Substitutions in a minibinder against a probable chorismate pyruvate-lyase

The target was a probable chorismate pyruvate-lyase from Thiomonas.

Target sequence: MPVHRVRRIASPPSETWPPARPAARRSGLESWLTDAGSLTRRLRQHSTQFELRLLRHGAARALRDEYPLLGLPQGRKVWRRDVLLIADGVPRVLGHSVCRLDALRGPWRLLRHLGIKPVGDAVFTRAQTRRSDLRVRLLRASHPLCRVRHAAQRDGPHWARRSSFVYRGSALWVSEVFFFPETA

Starting binder: MTVEEAEKKIKEYLKEKGVKKYSDEVVRVAAEGAVNGKYDDDFYMALYILMGDKPEELLEFLKKAVKQ

Predicted structure:
Amino acid sequence: MPVHRVRRIASPPSETWPPARPAARRSGLESWLTDAGSLTRRLRQHSTQFELRLLRHGAARALRDEYPLLGLPQGRKVWRRDVLLIADGVPRVLGHSVCRLDALRGPWRLLRHLGIKPVGDAVFTRAQTRRSDLRVRLLRASHPLCRVRHAAQRDGPHWARRSSFVYRGSALWVSEVFFFPETA
Amino acid sequence: MTVEEAEKKIKEYLKEKGVKKYSDEVVRVAAEGAVNGKYDDDFYMALYILMGDKPEELLEFLKKAVKQ
């Protein structure tokens, strides 16, 4: 099985989150926020028990700032997948993925069969996938991704990152929210 | 071999490995890639979805099965 380093592309003009650098340096989480590798593998290596819990997948609304990234009008249903990465019983990361519904009849059609397997690892199987630069933001407690009650011990604020994976011109946007109670 | 024959071999392999839950669509993608010698990105993603941490085992099985 070829596992390729994913080639990079520029973030689209509609991306409003700032570049990971220098913002990630102030977070105490720079190595996590800028890690181009598998977060799932990294969390497993630092835990005795690891669980990926599927919170939802299927047709749903995206977040307000995601519609310009997807080229869709506000309120349009998209394919959405939310997972919780749990290490030693503690939720550590919320994974939030969106793409256009029509992509599930084309470049991303296999995503609906992913089950509890990490989306990040799946996209690394594709040699032709390109990845946009990682963007980061400190999300306030009121942010919808911070308000996933079973995901965190506190509502926020939480650092998040996002980037897109582009395959055959079709983007899959992946956001990860880090529920780390301290920087270590 | 035909795609249908490859699908059956994949399903038998998955049963032997204890994989009880899978999509017929993913099995067909893997079977078509193997029969047609088309090891493209969809093929590899299908192997990952079917076998998780051990997609290389399924790849080697399919290469061997198609040569016979």
């Amino acid at each position: 099985m070829p596992v390729h380093r994913v080639r990079r592309i520029a973030s689209p003009p509609s991306e409003t989150w700032p570049p990971a650098r220098p913002a990630a340096r102030r977070s105490g989480l720079e190595s996590w926020l800028t890690d181009a590798g598998s977060l799932t593998r990294r969390l497993r290596q630092h835990s005795t028990q690891f669980e990926l819990r599927l919170l939802r997948h299927g047709a749903a609304r995206a977040l307000r700032d995601e519609y310009p990234l997807l080229g869709l009008p506000q309120g349009r249903k998209v394919w959405r997948r939310d997972v919780l990465l749990i290490a030693d019983g503690v939720p550590r990361v919320l994974g939030h993925s969106v793409c256009r519904l029509d992509a599930l009849r084309g470049p991303w059609r296999l995503l609906r069969h992913l089950g509890i397997k990490p989306v990040g690892d799946a996209v690394f199987t594709r040699a032709q996938t390109r990845r946009s630069d990682l963007r980061v933001r400190l999300l306030r407690a009121s942010h919808p991704l911070c308000r996933v009650r079973h995901a965190a011990q506190r509502d926020g604020p939480h650092w998040a990152r996002r980037s897109s994976f582009v395959y055959r011109g079709s983007a899959l946007w992946v956001s990860e929210v880090f529920f780390f109670p301290e920087t270590a | 071999m035909t795609v249908e024959e490859a699908e059956k071999k994949i399903k038998e392999y998955l049963k032997e490995k204890g994989v009880k839950k899978y999509s017929d669509e993913v099995v067909r993608v893997a079977a078509e890639g193997a029969v047609n010698g088309k090891y493209d990105d969809d093929f590899y993603m299908a192997l990952y979805i079917l076998m998780g941490d051990k997609p290389e085992e399924l790849l080697e099985f399919l290469k061997k099965a198609v040569k016979q």

All structures and binding effects described here were computed, and would need experiments to confirm them.

Trial 1 put S23Y into a binder loop, and predicted affinity fell. Ser23 had rested against target His113 and hydrogen-bonded to it. Tyrosine kept the contact without the bond, suggesting that a small polar side chain suited this spot better.

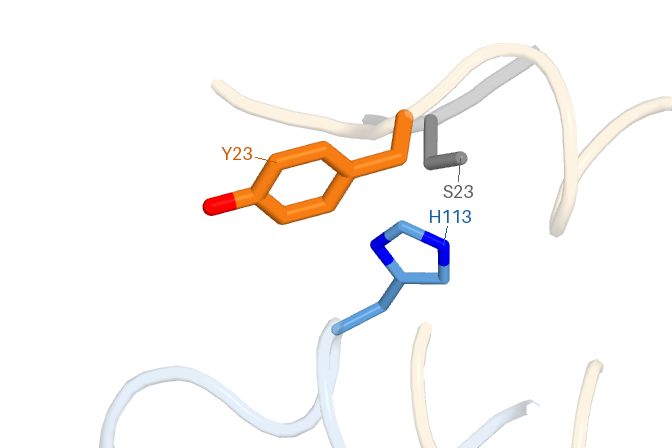
S23Y beside target His113, with the old side chain in gray, the new one in orange and the target in blue. Only one of the repeated predictions is pictured each time, with dashes for its possible hydrogen bonds; the text follows the consensus of the predictions, so the two can differ.

Trial 2, A46Y in binder helix 3, was expected to hurt badly. Ala46 had only grazed target Leu110, and with tyrosine there the binder could not be placed reliably. There was probably too little room for so large a ring.

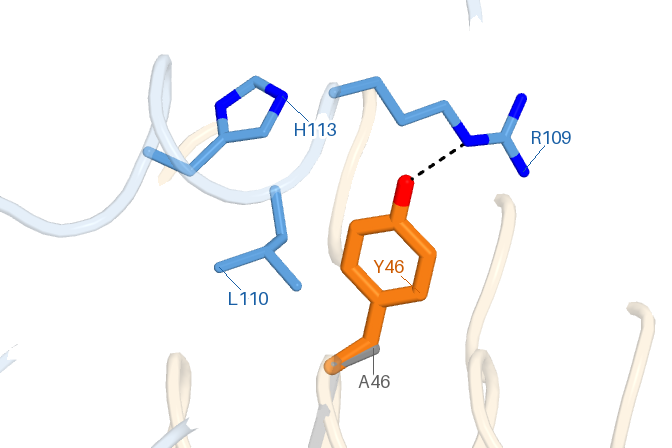
A46Y with target Arg109, Leu110 and His113.

With Y44N in trial 3, predicted affinity rose, and the variant became the incumbent. On helix 3, Tyr44 had lain against target Met1 and Pro2. The smaller, polar asparagine kept Met1 and exchanged Pro2 for Thr125, while binder Glu56 gained a hydrogen bond to the backbone of target Met1. Removing the ring may have let the surfaces settle together.

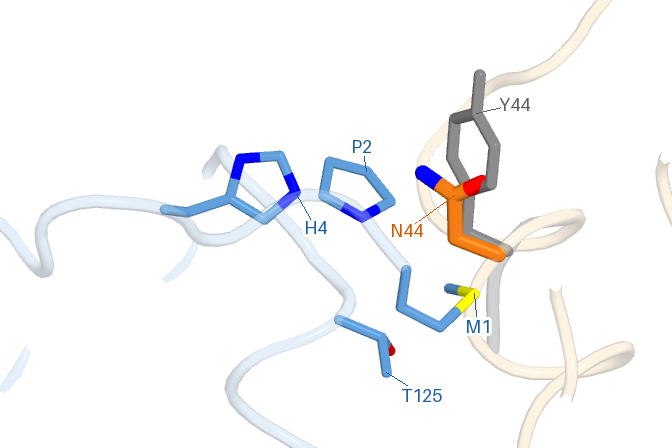
Y44N with target Met1, Pro2, His4 and Thr125.

Trial 4 combined D42H, M45R and Y48F, and predicted affinity fell sharply. In the incumbent, Asp42 formed salt bridges with target Arg109 and Arg126, Met45 lay against Leu110, Ala122 and Arg126, and Tyr48 covered a neighboring patch. The variant had no dependable binding mode. An arginine in a partly nonpolar site beside target Arg126 was a plausible culprit, though it was not tested alone.

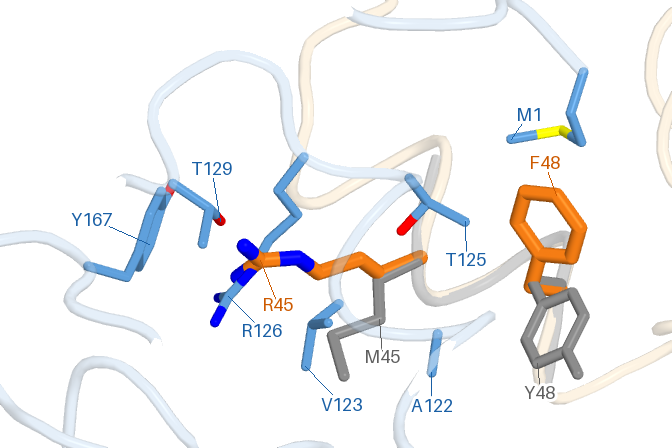
Y48F and M45R laid onto the earlier design's pose, near target Ala122, Thr125, Arg126 and Tyr167.

Trial 5 tried S23Y on the Asn44 incumbent, where it was again expected to hurt. As before, tyrosine touched target His113 but lost the serine's hydrogen bond.

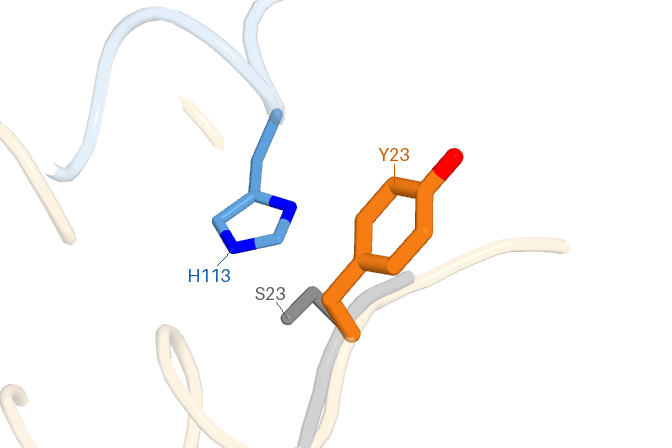
S23Y next to target His113.

Trial 6 introduced L47A, I49V and P55A, which together were expected to help and were carried forward. Val49 kept its contact with target His113 and its backbone hydrogen bond to Lys117, but leaned on Leu114 instead of Leu110. Ala55 met target Met1 as proline had, and Ala47 just brushed it, where leucine had made no consistent contact. Elsewhere, binder Val29 reached target Leu110, Asp41 rested on target Ala127, and Asn44 bonded to the backbone of target Thr125, although Asp42 lost its bridge to target Arg109. The smaller side chains seemed to reseat the binder, but none could be credited individually.

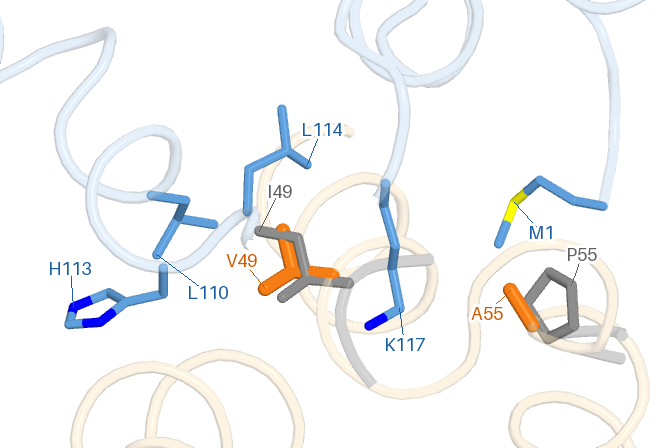
I49V and P55A with target Met1, Leu110, His113, Leu114 and Lys117.

In trial 7, D42L and M45F brought a steep fall in predicted affinity. Binder Asp42, by now paired with target Arg168, gave way to a leucine that hardly reached Arg109 and Leu110. Phe45 retained methionine's target partners, Leu110, Leu111 and Arg126, and added Ala122, while binder Tyr48 lost its hydrogen bond to target Asp121. The cost may have come from trading a salt bridge for so little packing, or from a rigid ring replacing a flexible chain.

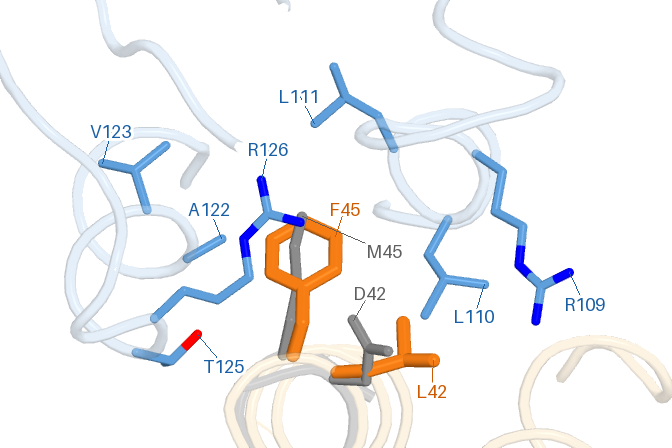
M45F and D42L among target Arg109, Leu110, Leu111, Ala122 and Arg126.

Trial 8 paired A46L with E56Q, and predicted affinity fell. Leu46 pressed on target Leu110, while Gln56 lost the bond to the backbone of target Met1. Binder Asp42 and Tyr48 gained contacts, but Val29 came off target Leu110 and Val49 off target Leu114. Bulk at position 46 may have displaced existing packing.

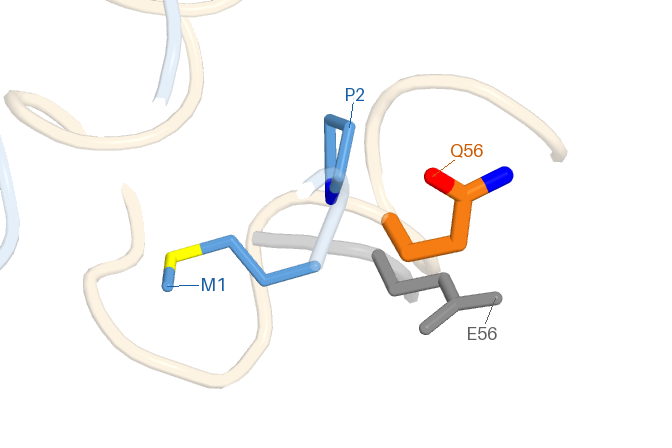
E56Q beside target Met1 and Pro2.

M45L, V49F and E56I, in trial 9, were expected to hurt severely. No reliable complex emerged, so there were no new contacts to explain the result. Val49 had fitted against target His113 and Leu114, where phenylalanine might have been too large, but the other substitutions could also have contributed.

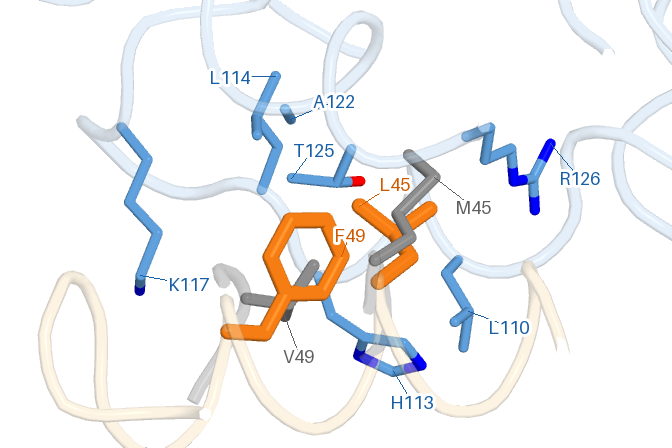
V49F and M45L with target Leu110, His113, Leu114, Ala122 and Arg126.

Trial 10 made M45A, A46F and V49L, and predicted affinity fell. Ala45 kept target Arg126 but lost Leu110 and Leu111. Phe46 and Leu49 both reached target Leu110, while binder Val29 left it and Tyr48 lost its contact with target Leu114 and its bond to Asp121. A ring could thus be accommodated at position 46, perhaps because its neighbor had shrunk, but the new packing apparently did not repay what was lost.

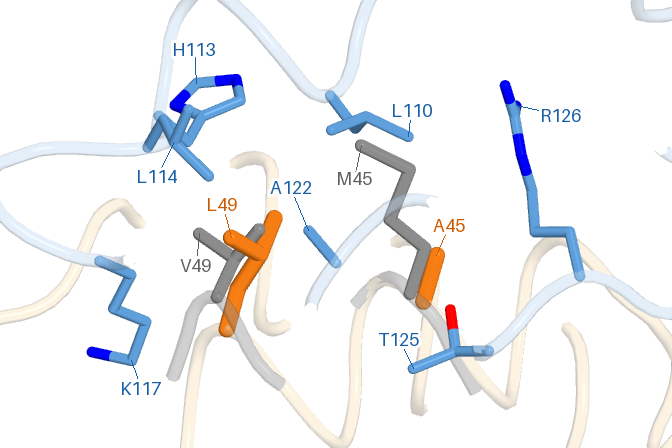
V49L and M45A with target Leu110, His113, Leu114, Lys117 and Arg126.

In trial 11, S23V was expected to hurt. In this incumbent Ser23 simply touched target His113, as valine also did, so a lost hydrogen bond there could not be the reason. Binder Val49 slipped off target Leu114 and Tyr48 lost its bond to target Asp121, hinting that a larger residue in the loop shifted the interface.

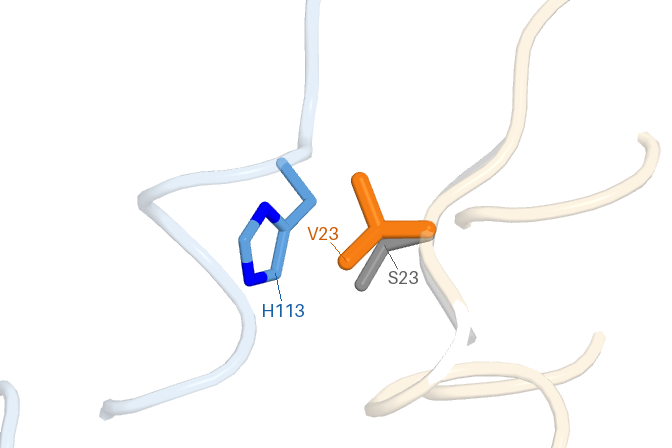
S23V next to target His113.

Trial 12 brought together E25Q, Y48L and E56W; predicted affinity fell a long way, and the binder's placement became uncertain. Glu25, on helix 2, had formed salt bridges with target Arg109 and Arg112, which neutral glutamine could not replace. The variant also lost the ring at position 48 and added bulk near the target's N-terminus, so the blame could not be apportioned.

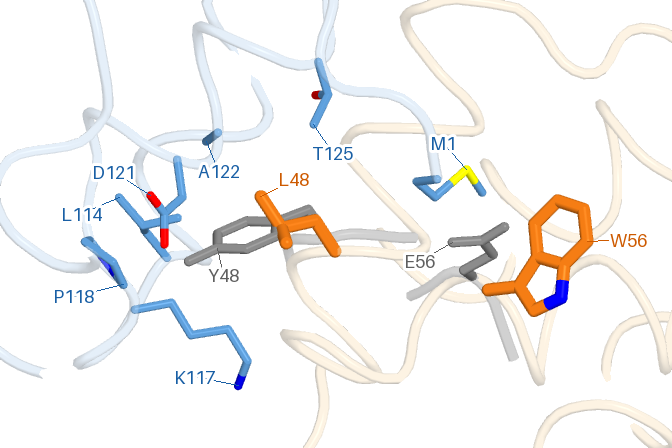
Y48L and E56W with target Met1, Leu114, Lys117, Asp121 and Thr125.

Y48A and V49L, in trial 13, were expected to hurt greatly. Tyr48 had spanned target Leu114, Lys117, Asp121, Ala122 and Thr125, whereas alanine only skimmed Asp121 and Thr125. Leu49 added target Leu110 but lost the backbone bond to Lys117, and binder Asn44 and Glu56 lost their bonds to the target backbone. Emptying the ring's site seemed the likelier cause, though the pair was not separated.

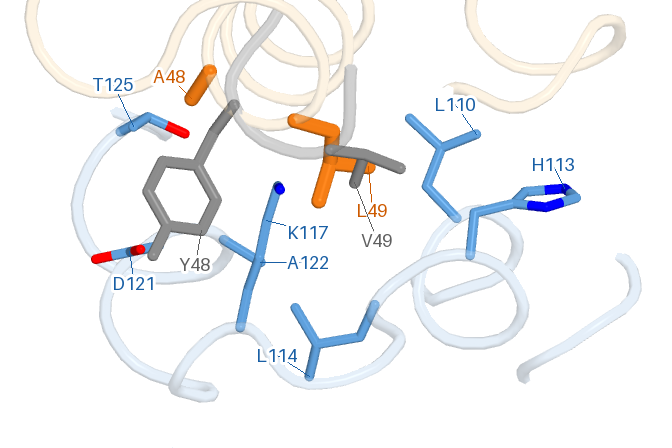
Y48A and V49L with target Leu110, Leu114, Lys117, Asp121 and Thr125.

With K20T, Y48D and E56D in trial 14, predicted affinity fell heavily, and no trustworthy arrangement was found. Binder Lys20 had made no lasting contact with the target. Suspicion rested more on Asp48, which replaced a broad ring with a short acid at a position facing target Asp121.

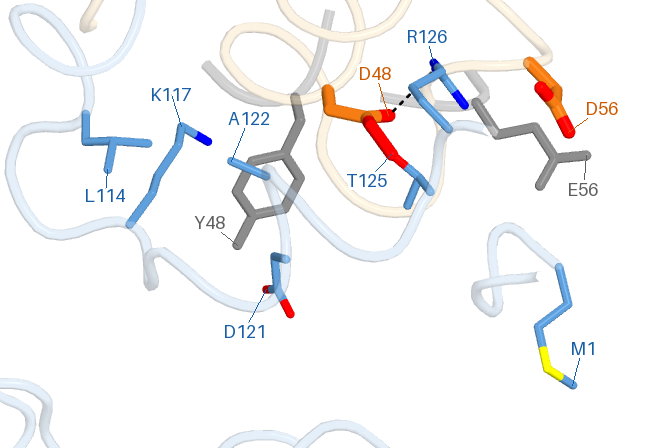
Y48D and E56D with target Met1, Lys117, Asp121, Ala122 and Thr125.

Trial 15 tested Y48E alone, and it was expected to hurt badly. Glutamate still touched target Asp121, Ala122 and Thr125, but lost Leu114 and Lys117 and brought its negative charge close to that of Asp121. This isolated the importance of position 48, with lost packing and repulsion both likely to contribute.

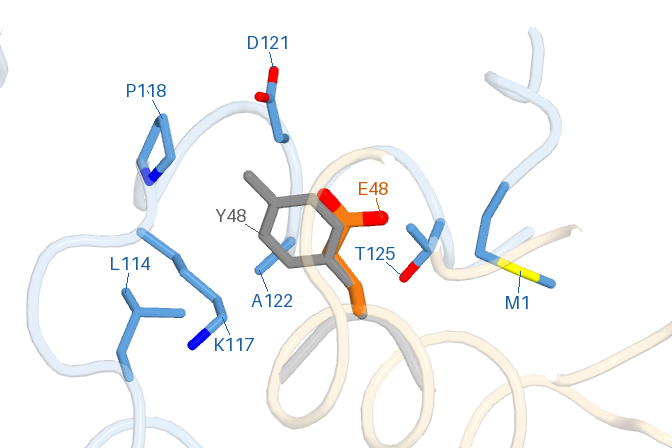
Y48E among target Leu114, Lys117, Asp121, Ala122 and Thr125.

Trial 16 combined D42W with Y48F, and predicted affinity rose, giving a new incumbent. Trp42 gave up the salt bridge to target Arg168 but spread across Pro107, Arg109, Leu110, Arg126 and Tyr167. An indole can lie well against proline and arginine, and its breadth may have supplied what leucine had lacked. Phe48 kept tyrosine's packing and added target Pro118, so the hydroxyl's bond to Asp121 appeared dispensable here. Neither substitution could take the credit alone.

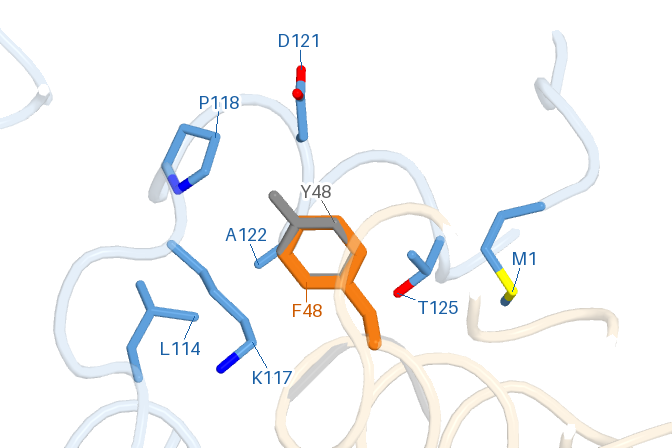
Y48F among target Leu114, Lys117, Pro118, Asp121, Ala122 and Thr125.

In trial 17, V49A was expected to hurt. Alanine preserved the backbone hydrogen bond to target Lys117 but no longer reached His113 or Leu114, and binder Trp42 lost contact with target Arg126. Valine's extra methyl groups had probably been filling useful space.

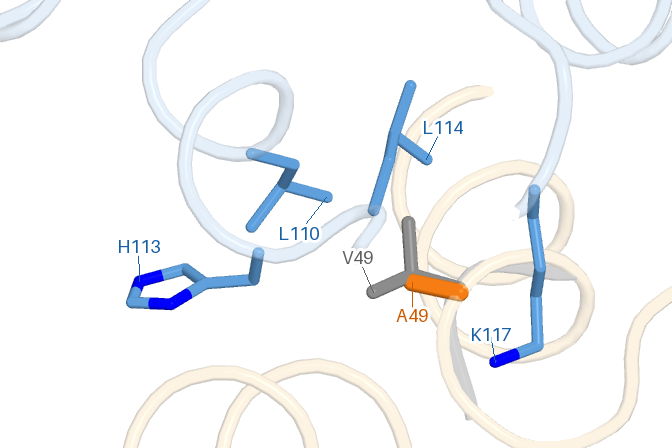
V49A with target Leu110, His113, Leu114 and Lys117.

The best design overall was that of trial 16, carrying D42W, Y44N, L47A, Y48F, I49V and P55A. Its predicted affinity was far above that of the starting binder, and its interface was modelled with confidence.

Final binder: MTVEEAEKKIKEYLKEKGVKKYSDEVVRVAAEGAVNGKYDDWFNMAAFVLMGDKAEELLEFLKKAVKQ

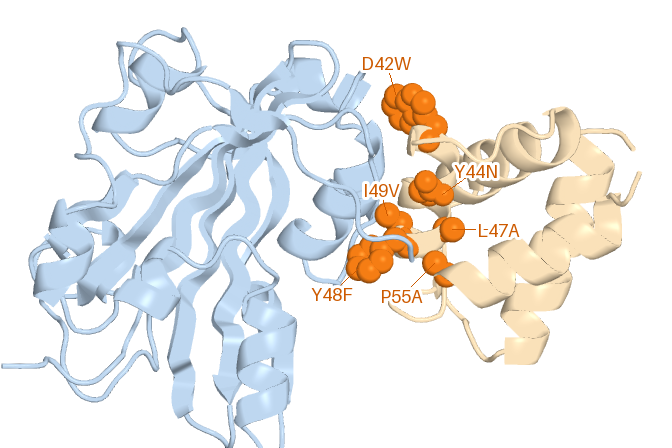
The final complex, with the target in pale blue, the binder in pale orange and the side chains changed from the start as orange spheres.

For this target, the predictions favored an interface carried by binder helix 3. They preferred a broad aromatic at position 42 against target Pro107, Arg109, Arg126 and Tyr167, and an aromatic ring at 48 over the patch from target Leu114 to Thr125. Asparagine suited position 44, near target Thr125, and a compact hydrophobic residue suited 49, against target His113 and Leu114. Methionine remained at 45, on target Leu110 and Leu111, although its replacements were tested only in combinations.

Around that core, the favored binder kept Glu25 paired with target Arg109 and Arg112, and Asp41, which was never varied, bonded to the backbone of target Ala127 and Gln128. Alanine was enough at 47 and 55. The predictions argued against enlarging binder Ser23 or Ala46, trimming 49 to alanine, and above all replacing the ring at 48 with an acid facing target Asp121.